Side-chain replacements in a nanobody against radial spoke head 14 homolog

The target was radial spoke head 14 homolog from Ovalentaria, possibly a single domain of it.

Target sequence: GKHAQNNHRAPSVMDPNRAPVAFGRRAVPQLFEQLQVQDPAHKVRALTSLCDLVHEPERLYQTVTGGERLQVLLQDDDAAVRSKTCELLHLVMNHSIGRK

Starting nanobody, numbered sequentially along the chain: QVQLVESGGGSVQAGGSLRLSCAASGQTGGIALMGWFRQAPGKEREGVAALWTKSGGAYYADSVKGRFTVSLDNAKNTVYLQMNSLKPEDTALYYCAAVVVVADSEDNRYVDYYWGQGTQVTVSA

The predicted pose of the binder on its target:
């Protein structure tokens, strides 16, 4: 059965501080598309979801190769966007240390 | 496949300056990020500063913003860390790191990390 109550992902325990995450290879690209909006809260939720994903090698690869968008966000007008972007980059740079 | 050689560490008094260098050699074409980490005795290694090699966009840990500047000479594949207004809490072993993107012949896509041996920075009161 397919009784969908939401046209997106709809896990009932979804953290409101995170953007919905598509299944499969579209997860990271769709989050990057969401970073193009002007709403700072939306950007922070997408960045937070990216932070969850980058522990996986293919997701990390996609995040690093899409890095030009992250560079722009380091200079975003919103302090929370800049801070979460820095957090994501720390995870990217610390990945091998955290897996020691 | 990528070798990193740091230089420029040493001892200075608080308020002083040092400039660290890290030269990358080998198969450097896939390097997406280069940067600096540090580890003080008894503490975890932490990121200090890094930049995207294609654009030069940089990020900094809050503890060093305004005092440290990371820069890149793409022609030499060398990243620098200019450290000004040094404080005793900046004392640490400083490591250069490179983040390399890999797409192998079997369509595996992942990221490799390469580290230098570290260069000691000691800041006395």
């Amino acid at each position: 059965g397919k009784h969908a109550q939401n046209n997106h992902r709809a896990p009932s325990v979804m953290d409101p501080n995170r953007a919905p995450v598509a299944f499969g290879r579209r997860a990271v690209p769709q989050l990057f598309e969401q970073l193009q909006v002007q709403d700072p809260a939306h950007k922070v939720r997408a960045l937070t979801s990216l932070c969850d994903l980058v522990h996986e090698p293919e997701r990390l690869y996609q995040t690093v190769t899409g890095g030009e968008r992250l560079q722009v966000l380091l200079q975003d007008d919103d302090a929370a966007v800049r801070s979460k972007t820095c957090e994501l980059l720390h995870l990217v740079m610390n990945h091998s240390i955290g897996r020691k | 496949q990528v070798q990193l050689v740091e230089s420029g560490g040493g001892s200075v008094q608080a308020g002083g300056s040092l400039r660290l260098s890290c030269a990358a050699s080998g198969q450097t074409g896939g390097i997406a990020l280069m940067g600096w980490f540090r580890q003080a005795p008894g503490k975890e290694r932490e990121g200090v500063a890094a930049l995207w090699t294609k654009s030069g966009g940089a990020y900094y840990a809050d503890s060093v913003k305004g005092r440290f500047t990371v820069s890149l000479d793409n022609a030499k594949n060398t990243v620098y860390l200019q450290m000004n207004s040094l404080k005793p809490e900046d004392t640490a072993l400083y490591y250069c790191a490179a983040v390399v993107v890999v797409a192998d012949s079997e369509d595996n896509r992942y990221v490799d990390y390469y580290w230098g041996q570290g260069t000691q920075v000691t800041v006395s009161a």

All structures and changes in binding described here were predicted, not measured.

1. Tyr113→Phe, in the binder's CDR3, left predicted affinity diminished versus the starting design. The tyrosine had hydrogen-bonded to the backbone of target Val92 and lain against Leu60, Val92, Met93, His95 and Ser96. Phenylalanine, lacking the hydroxyl, gave up that bond and the contacts with Val92 and Met93, which probably explained the decline.

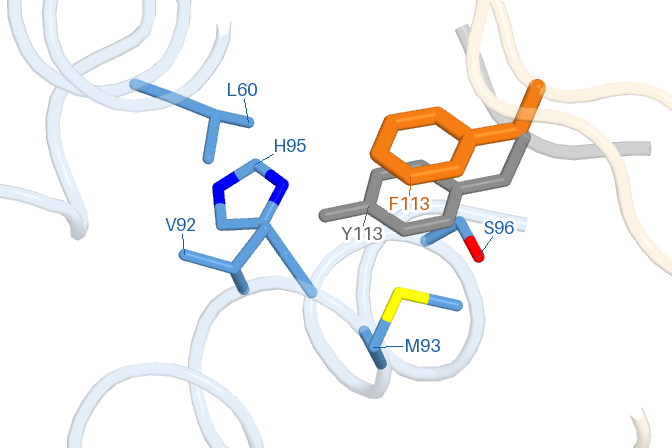
Tyr113→Phe beside target Leu60, Val92, Met93, His95 and Ser96, with the old side chain gray, the new one orange and target residues blue. Only one of the repeated predictions is pictured each time, with dashes for its possible hydrogen bonds; only those that persist from model to model count as bonds in the text.

2. Against the target, Leu33→Pro (CDR1), Ala58→Arg (CDR2) and Tyr110→Ala (CDR3) together made for a much worse predicted binder. Leu33 had rested on target Met93, while Ala58 and Tyr110 only grazed target Leu74 and Tyr61, respectively. The variant could not be placed reliably on the target, and no single replacement could be blamed.

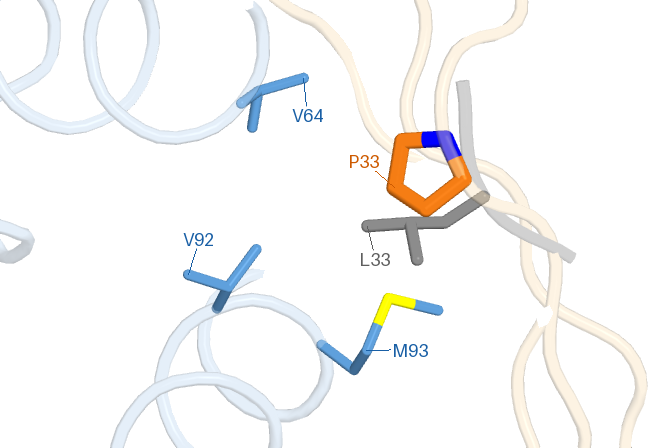
Leu33→Pro with target Val64, Val92 and Met93.

3. Introducing Leu33→Phe into the binder lowered its predicted affinity. The ring met target Met93 as leucine had, but binder Ser55 lost its hydrogen bond to target Gln71. The bulkier side chain may have shifted the neighbouring CDR2.

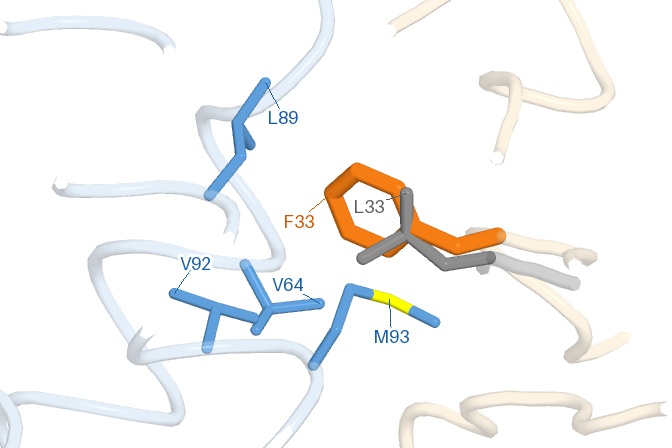
Leu33→Phe with target Val64, Leu89, Val92 and Met93.

4. Val101→Pro, in CDR3, rendered the binder more potent in predicted binding, and this variant became the parent. Proline kept valine's contacts with target Tyr61, Val64 and Thr65. Binder Asp107 gained a salt bridge and a backbone hydrogen bond to target Arg25, and binder Tyr59 bonded to target His90, although binder Trp52 left target Leu70. Proline restricts the backbone and may have held the loop in a favorable shape.

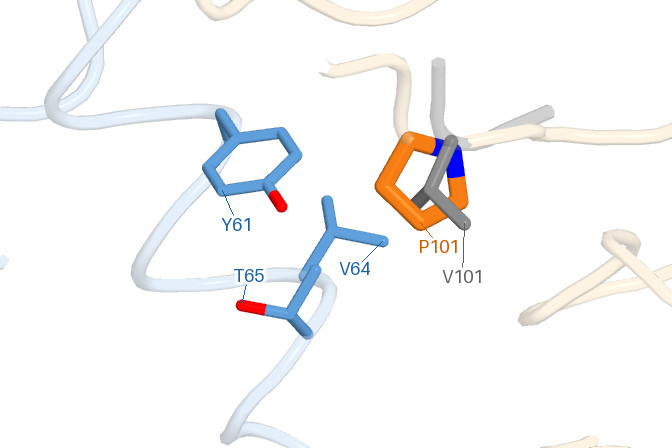
Val101→Pro with target Tyr61, Val64 and Thr65.

5. For this binder, Ala50→Val and Gly57→Ser in CDR2, combined with Pro101→Ile, greatly hindered predicted binding. Positions 50 and 101 kept their partners, but serine merely touched target Gln71 where the glycine backbone had hydrogen-bonded to it. Binder Tyr59 also parted from target His90. Lost backbone geometry at 57 or 101 was a plausible, unisolated cause.

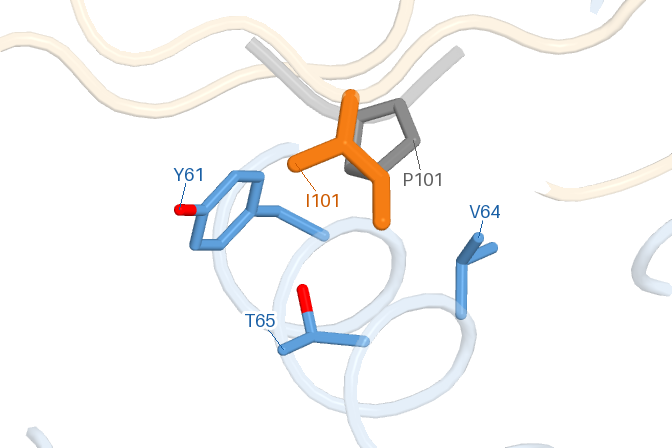
Pro101→Ile with target Tyr61, Val64 and Thr65.

6. With Trp52→Leu, in CDR2, predicted affinity improved over the parent, and the replacement was carried forward. Leucine retained target Gly67, Glu68 and Gln71 while releasing Val64. The backbones of binder Thr53 and Lys54 gained hydrogen bonds to Glu68, though binder Tyr59 lost its bond to target His90. The smaller side chain perhaps let CDR2 settle closer to this helix.

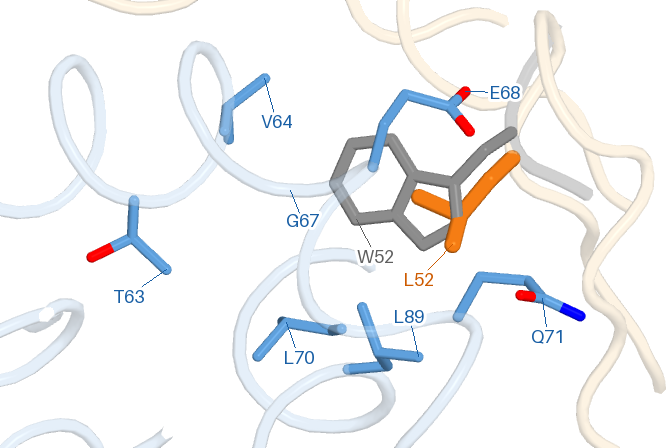
Trp52→Leu with target Val64, Gly67, Glu68, Leu70 and Gln71.

7. Ala58→Gly made for a worse predicted binder. Both residues had only marginal contact with target Leu74, but binder Thr53 and Lys54 lost their backbone bonds to target Glu68. The effect seemed indirect, possibly a loosening of CDR2 by the flexible glycine.

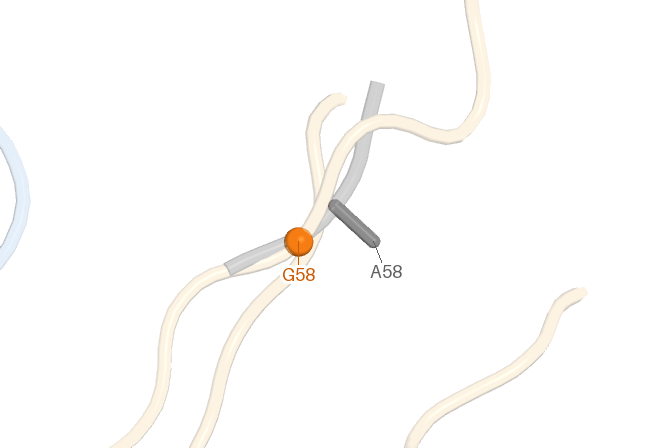
Ala58→Gly, with no target residue near enough to be drawn.

8. Introducing Ala103→Pro into CDR3 kept predicted affinity about level, and the parent stayed. Proline only brushed target Tyr61, against which alanine had rested. Binder Asp107 lost its salt bridge to target Arg25 while binder Arg109 formed one with target Glu58, an exchange that may have balanced out.

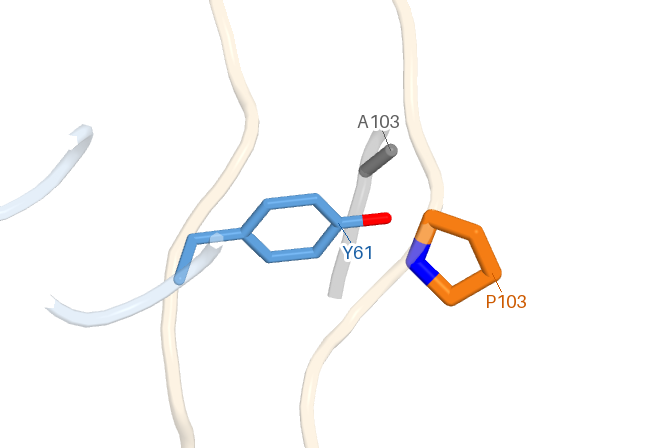
Ala103→Pro with target Tyr61.

9. Thr53→Ser, in CDR2, rendered the binder less potent in predicted binding. Threonine's backbone had bonded to target Glu68; serine made no lasting contact, and binder Leu52 and Lys54 also left Glu68. Threonine's branched side chain thus probably served to shape the loop.

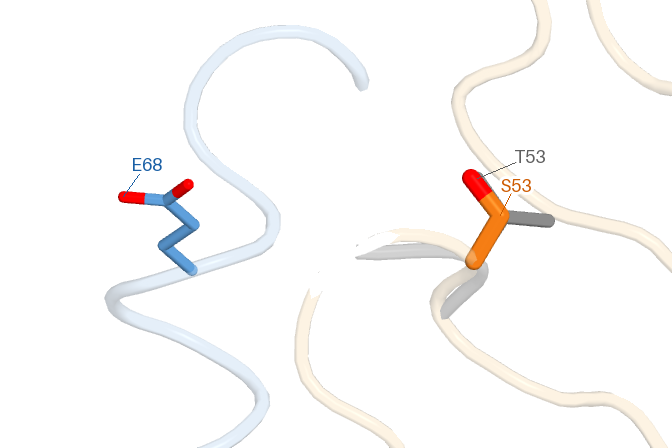
Thr53→Ser with target Glu68.

10. Thr53→Asn, Lys54→Glu and Tyr59→Val, all in CDR2, strongly hindered predicted binding. Positions 53 and 54 disengaged from target Glu68, which the new glutamate may have repelled. Tyrosine had bonded to the backbone of target Leu89 and covered Leu89, His90 and Met93; valine touched Leu74, Cys86 and Leu89 without that bond. The individual contributions could not be separated.

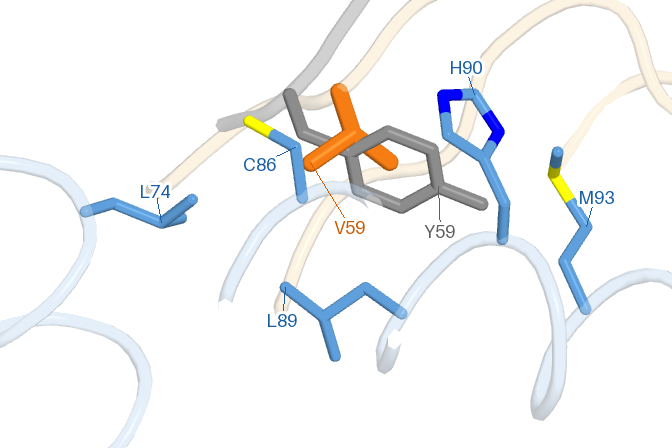
Tyr59→Val with target Leu74, Cys86, Leu89, His90 and Met93.

11. With Tyr113→Ile, predicted affinity was sharply diminished versus the parent. Isoleucine kept target Ser96 but lost Met93 and the hydrogen bond to the Val92 backbone. Binder Leu33 also left Met93. In this parent, the shorter side chain apparently left that hydrophobic patch poorly covered.

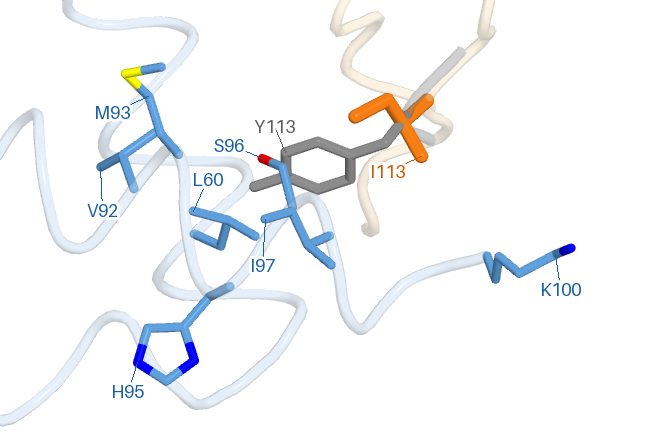
Tyr113→Ile with target Val92, Met93, Ser96 and Ile97.

12. Asp107→Ser, in CDR3, made for an essentially unchanged predicted binder and was not adopted. The salt bridge to target Arg25 gave way to a glancing contact. That ion pair, on a target loop, evidently added little, perhaps because water competed for both charges.

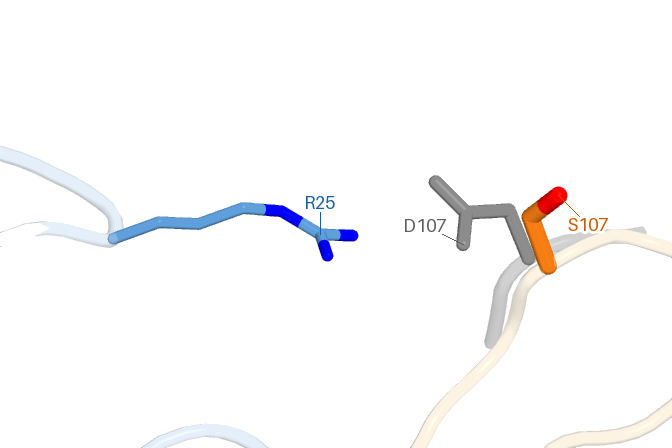
Asp107→Ser with target Arg25.

13. Introducing Val111→Thr into CDR3 greatly lowered predicted affinity. Valine had nestled against target Leu60, Tyr61 and Val64, whereas threonine kept only Leu60, and framework Trp115 of the binder left target Ile97. Since valine and threonine are similar in shape, the likely cause was a hydroxyl placed in nonpolar surroundings.

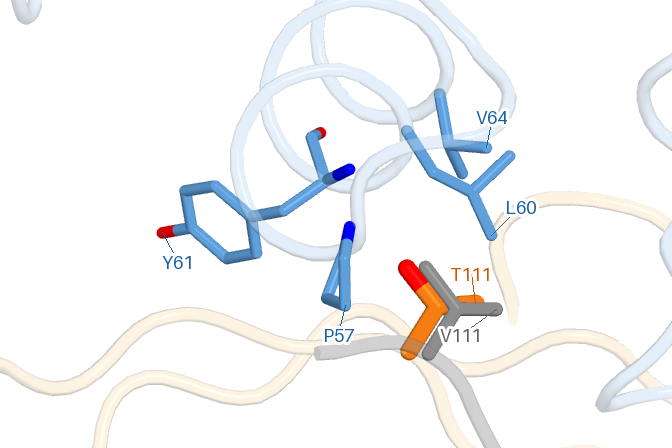
Val111→Thr with target Pro57, Leu60, Tyr61 and Val64.

14. Leu52→Phe, Ala103→Ser and Tyr110→Arg rendered the binder less potent in predicted binding. Phenylalanine exchanged target Glu68 for Leu89, and binder residues 53 to 55 lost their backbone bonds to Glu68. Contacts at 103 and 110 were unchanged. This suggested crowding at 52, although the ring was not tested alone.

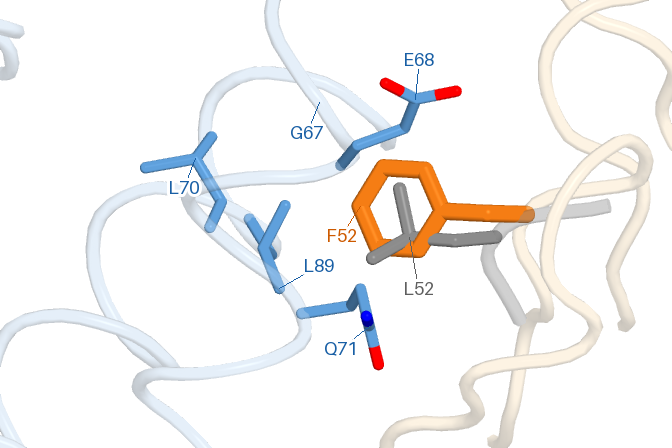
Leu52→Phe with target Gly67, Glu68, Gln71 and Leu89.

15. For this binder, Ile31→Gln (CDR1), Val99→Ile and Tyr113→Ile (both CDR3) helped predicted binding, and all were carried into the new parent. Position 31 made no stable contact before or after. Position 99 moved from target Val64 and Met93 to Ser96, which Ile113 also touched, without tyrosine's bond to Val92. Binder Ser55 bonded to the target Gly67 backbone, while binder Thr53 and Lys54 released Glu68. Tyr113→Ile alone had been costly, so one or both companions presumably compensated; the contacts did not clearly show how.

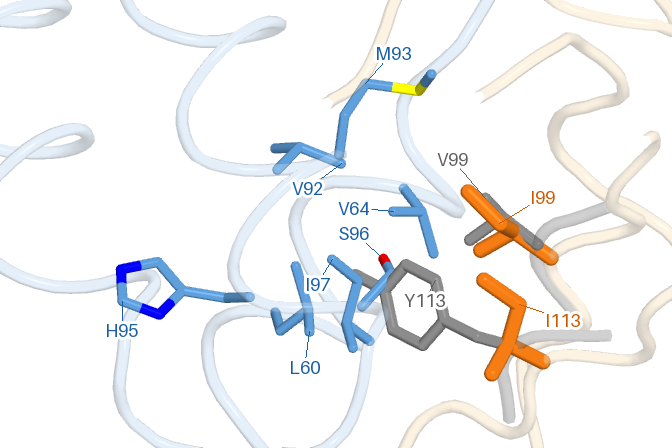
Tyr113→Ile and Val99→Ile with target Val64, Val92, Met93 and Ser96.

16. With Tyr59→Leu, predicted affinity fell far below the parent's. Leucine still met target Leu89, His90 and Met93, but lost Cys86 and the hydrogen bond to His90. Renewed bonds from binder Thr53 and Lys54 to target Glu68 did not offset this. The site appeared to need tyrosine's reach, its hydroxyl, or both.

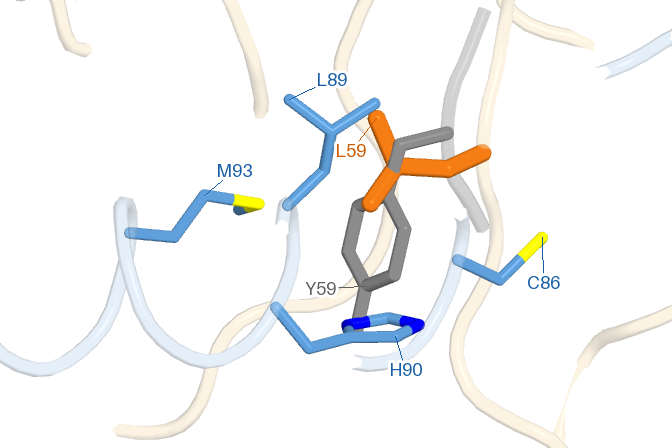
Tyr59→Leu with target Cys86, Leu89, His90 and Met93.

17. Ala50→Phe, Ser55→Arg and Asp107→Ser made for a much worse predicted binder. Phenylalanine stayed on target Met93, while arginine kept Gln71 but lost serine's contact with Glu68 and its bond to the Gly67 backbone. Ser107 scarcely reached target Arg25. Because that replacement had been neutral in an earlier parent, suspicion fell on the added bulk at 50 or 55.

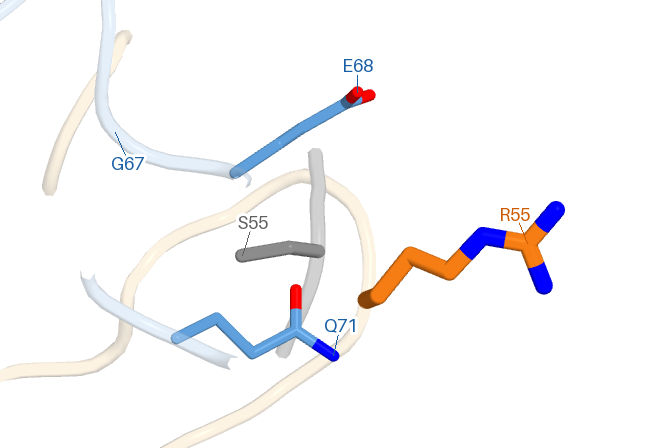
Ser55→Arg with target Gly67, Glu68 and Gln71.

18. Introducing Leu52→Ile, Tyr59→Phe and Ala103→Gly lowered predicted affinity. Isoleucine traded target Leu70 for Gly67, phenylalanine lost Cys86 and the His90 hydrogen bond, and glycine largely withdrew from Tyr61. A new salt bridge from binder Lys54 to target Glu68 did not rescue the variant. The result was consistent with a role for the Tyr59 hydroxyl, without isolating it.

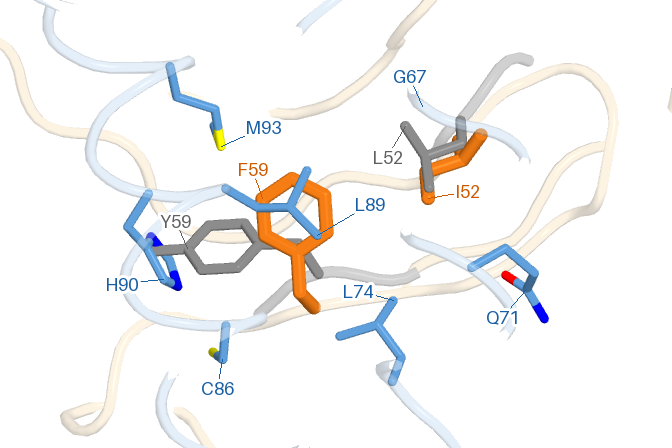
Tyr59→Phe and Leu52→Ile with target Gly67, Gln71, Cys86, Leu89 and His90.

19. Leu52→Phe, Tyr110→Arg and Ile113→Phe rendered the binder far less potent in predicted binding. Phe52 left target Leu70 for Gly67 and Leu89, while contacts at 110 and 113 were unchanged. Binder Ser55 lost its bond to target Gly67, and binder Ile99 left target Ser96. Either new ring might have disturbed the fit.

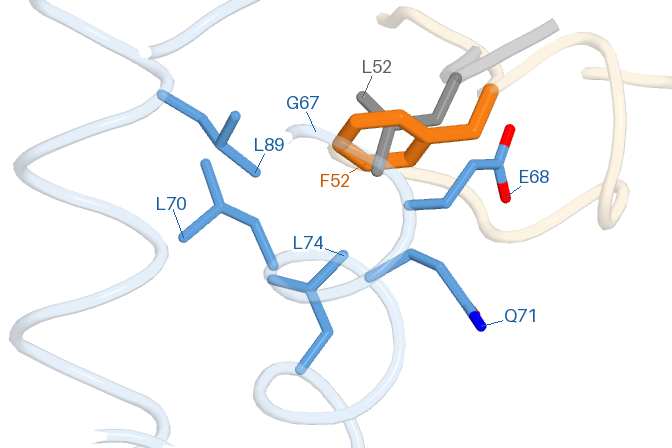
Leu52→Phe with target Gly67, Leu70, Gln71 and Leu89.

The best design overall was variant 15, carrying Ile31→Gln, Trp52→Leu, Val99→Ile, Val101→Pro and Tyr113→Ile. It was predicted to bind far better than the starting nanobody, through a confidently modelled interface.

Final sequence: QVQLVESGGGSVQAGGSLRLSCAASGQTGGQALMGWFRQAPGKEREGVAALLTKSGGAYYADSVKGRFTVSLDNAKNTVYLQMNSLKPEDTALYYCAAIVPVADSEDNRYVDIYWGQGTQVTVSA

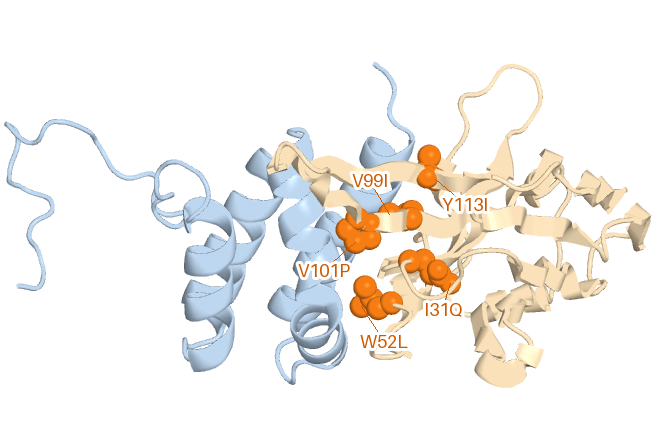
The whole final complex, with the target pale blue, the binder pale orange and side chains that differ from the start as orange spheres.

The predictions favored close, mostly nonpolar coverage of the target's helices. On target Leu60, Tyr61, Val64 and Thr65, they preferred a rigid proline at binder position 101 and a nonpolar valine at 111. Along target Gly67 to Gln71, they preferred leucine to tryptophan at 52, supported by Thr53, Ala58 and a small hydrogen-bonding serine at 55. Target Cys86, Leu89, His90 and Met93 were best served by tyrosine at 59. Binder Phe37, Ala50 and Trp115 covered target Met93 and Ile97. Position 113 depended on context: tyrosine was favored alongside Ile31 and Val99, and isoleucine succeeded only with Gln31 and Ile99.

The predictions disfavored a polar group at 111, leucine in place of Tyr59, an aromatic ring at 33 and the trimming of 53 or 58. Greater bulk at 50, 52 or 55 also fared poorly, though only in combined variants. Salt bridges at the rim, such as that to target Arg25, appeared to count for little beside well-fitted packing.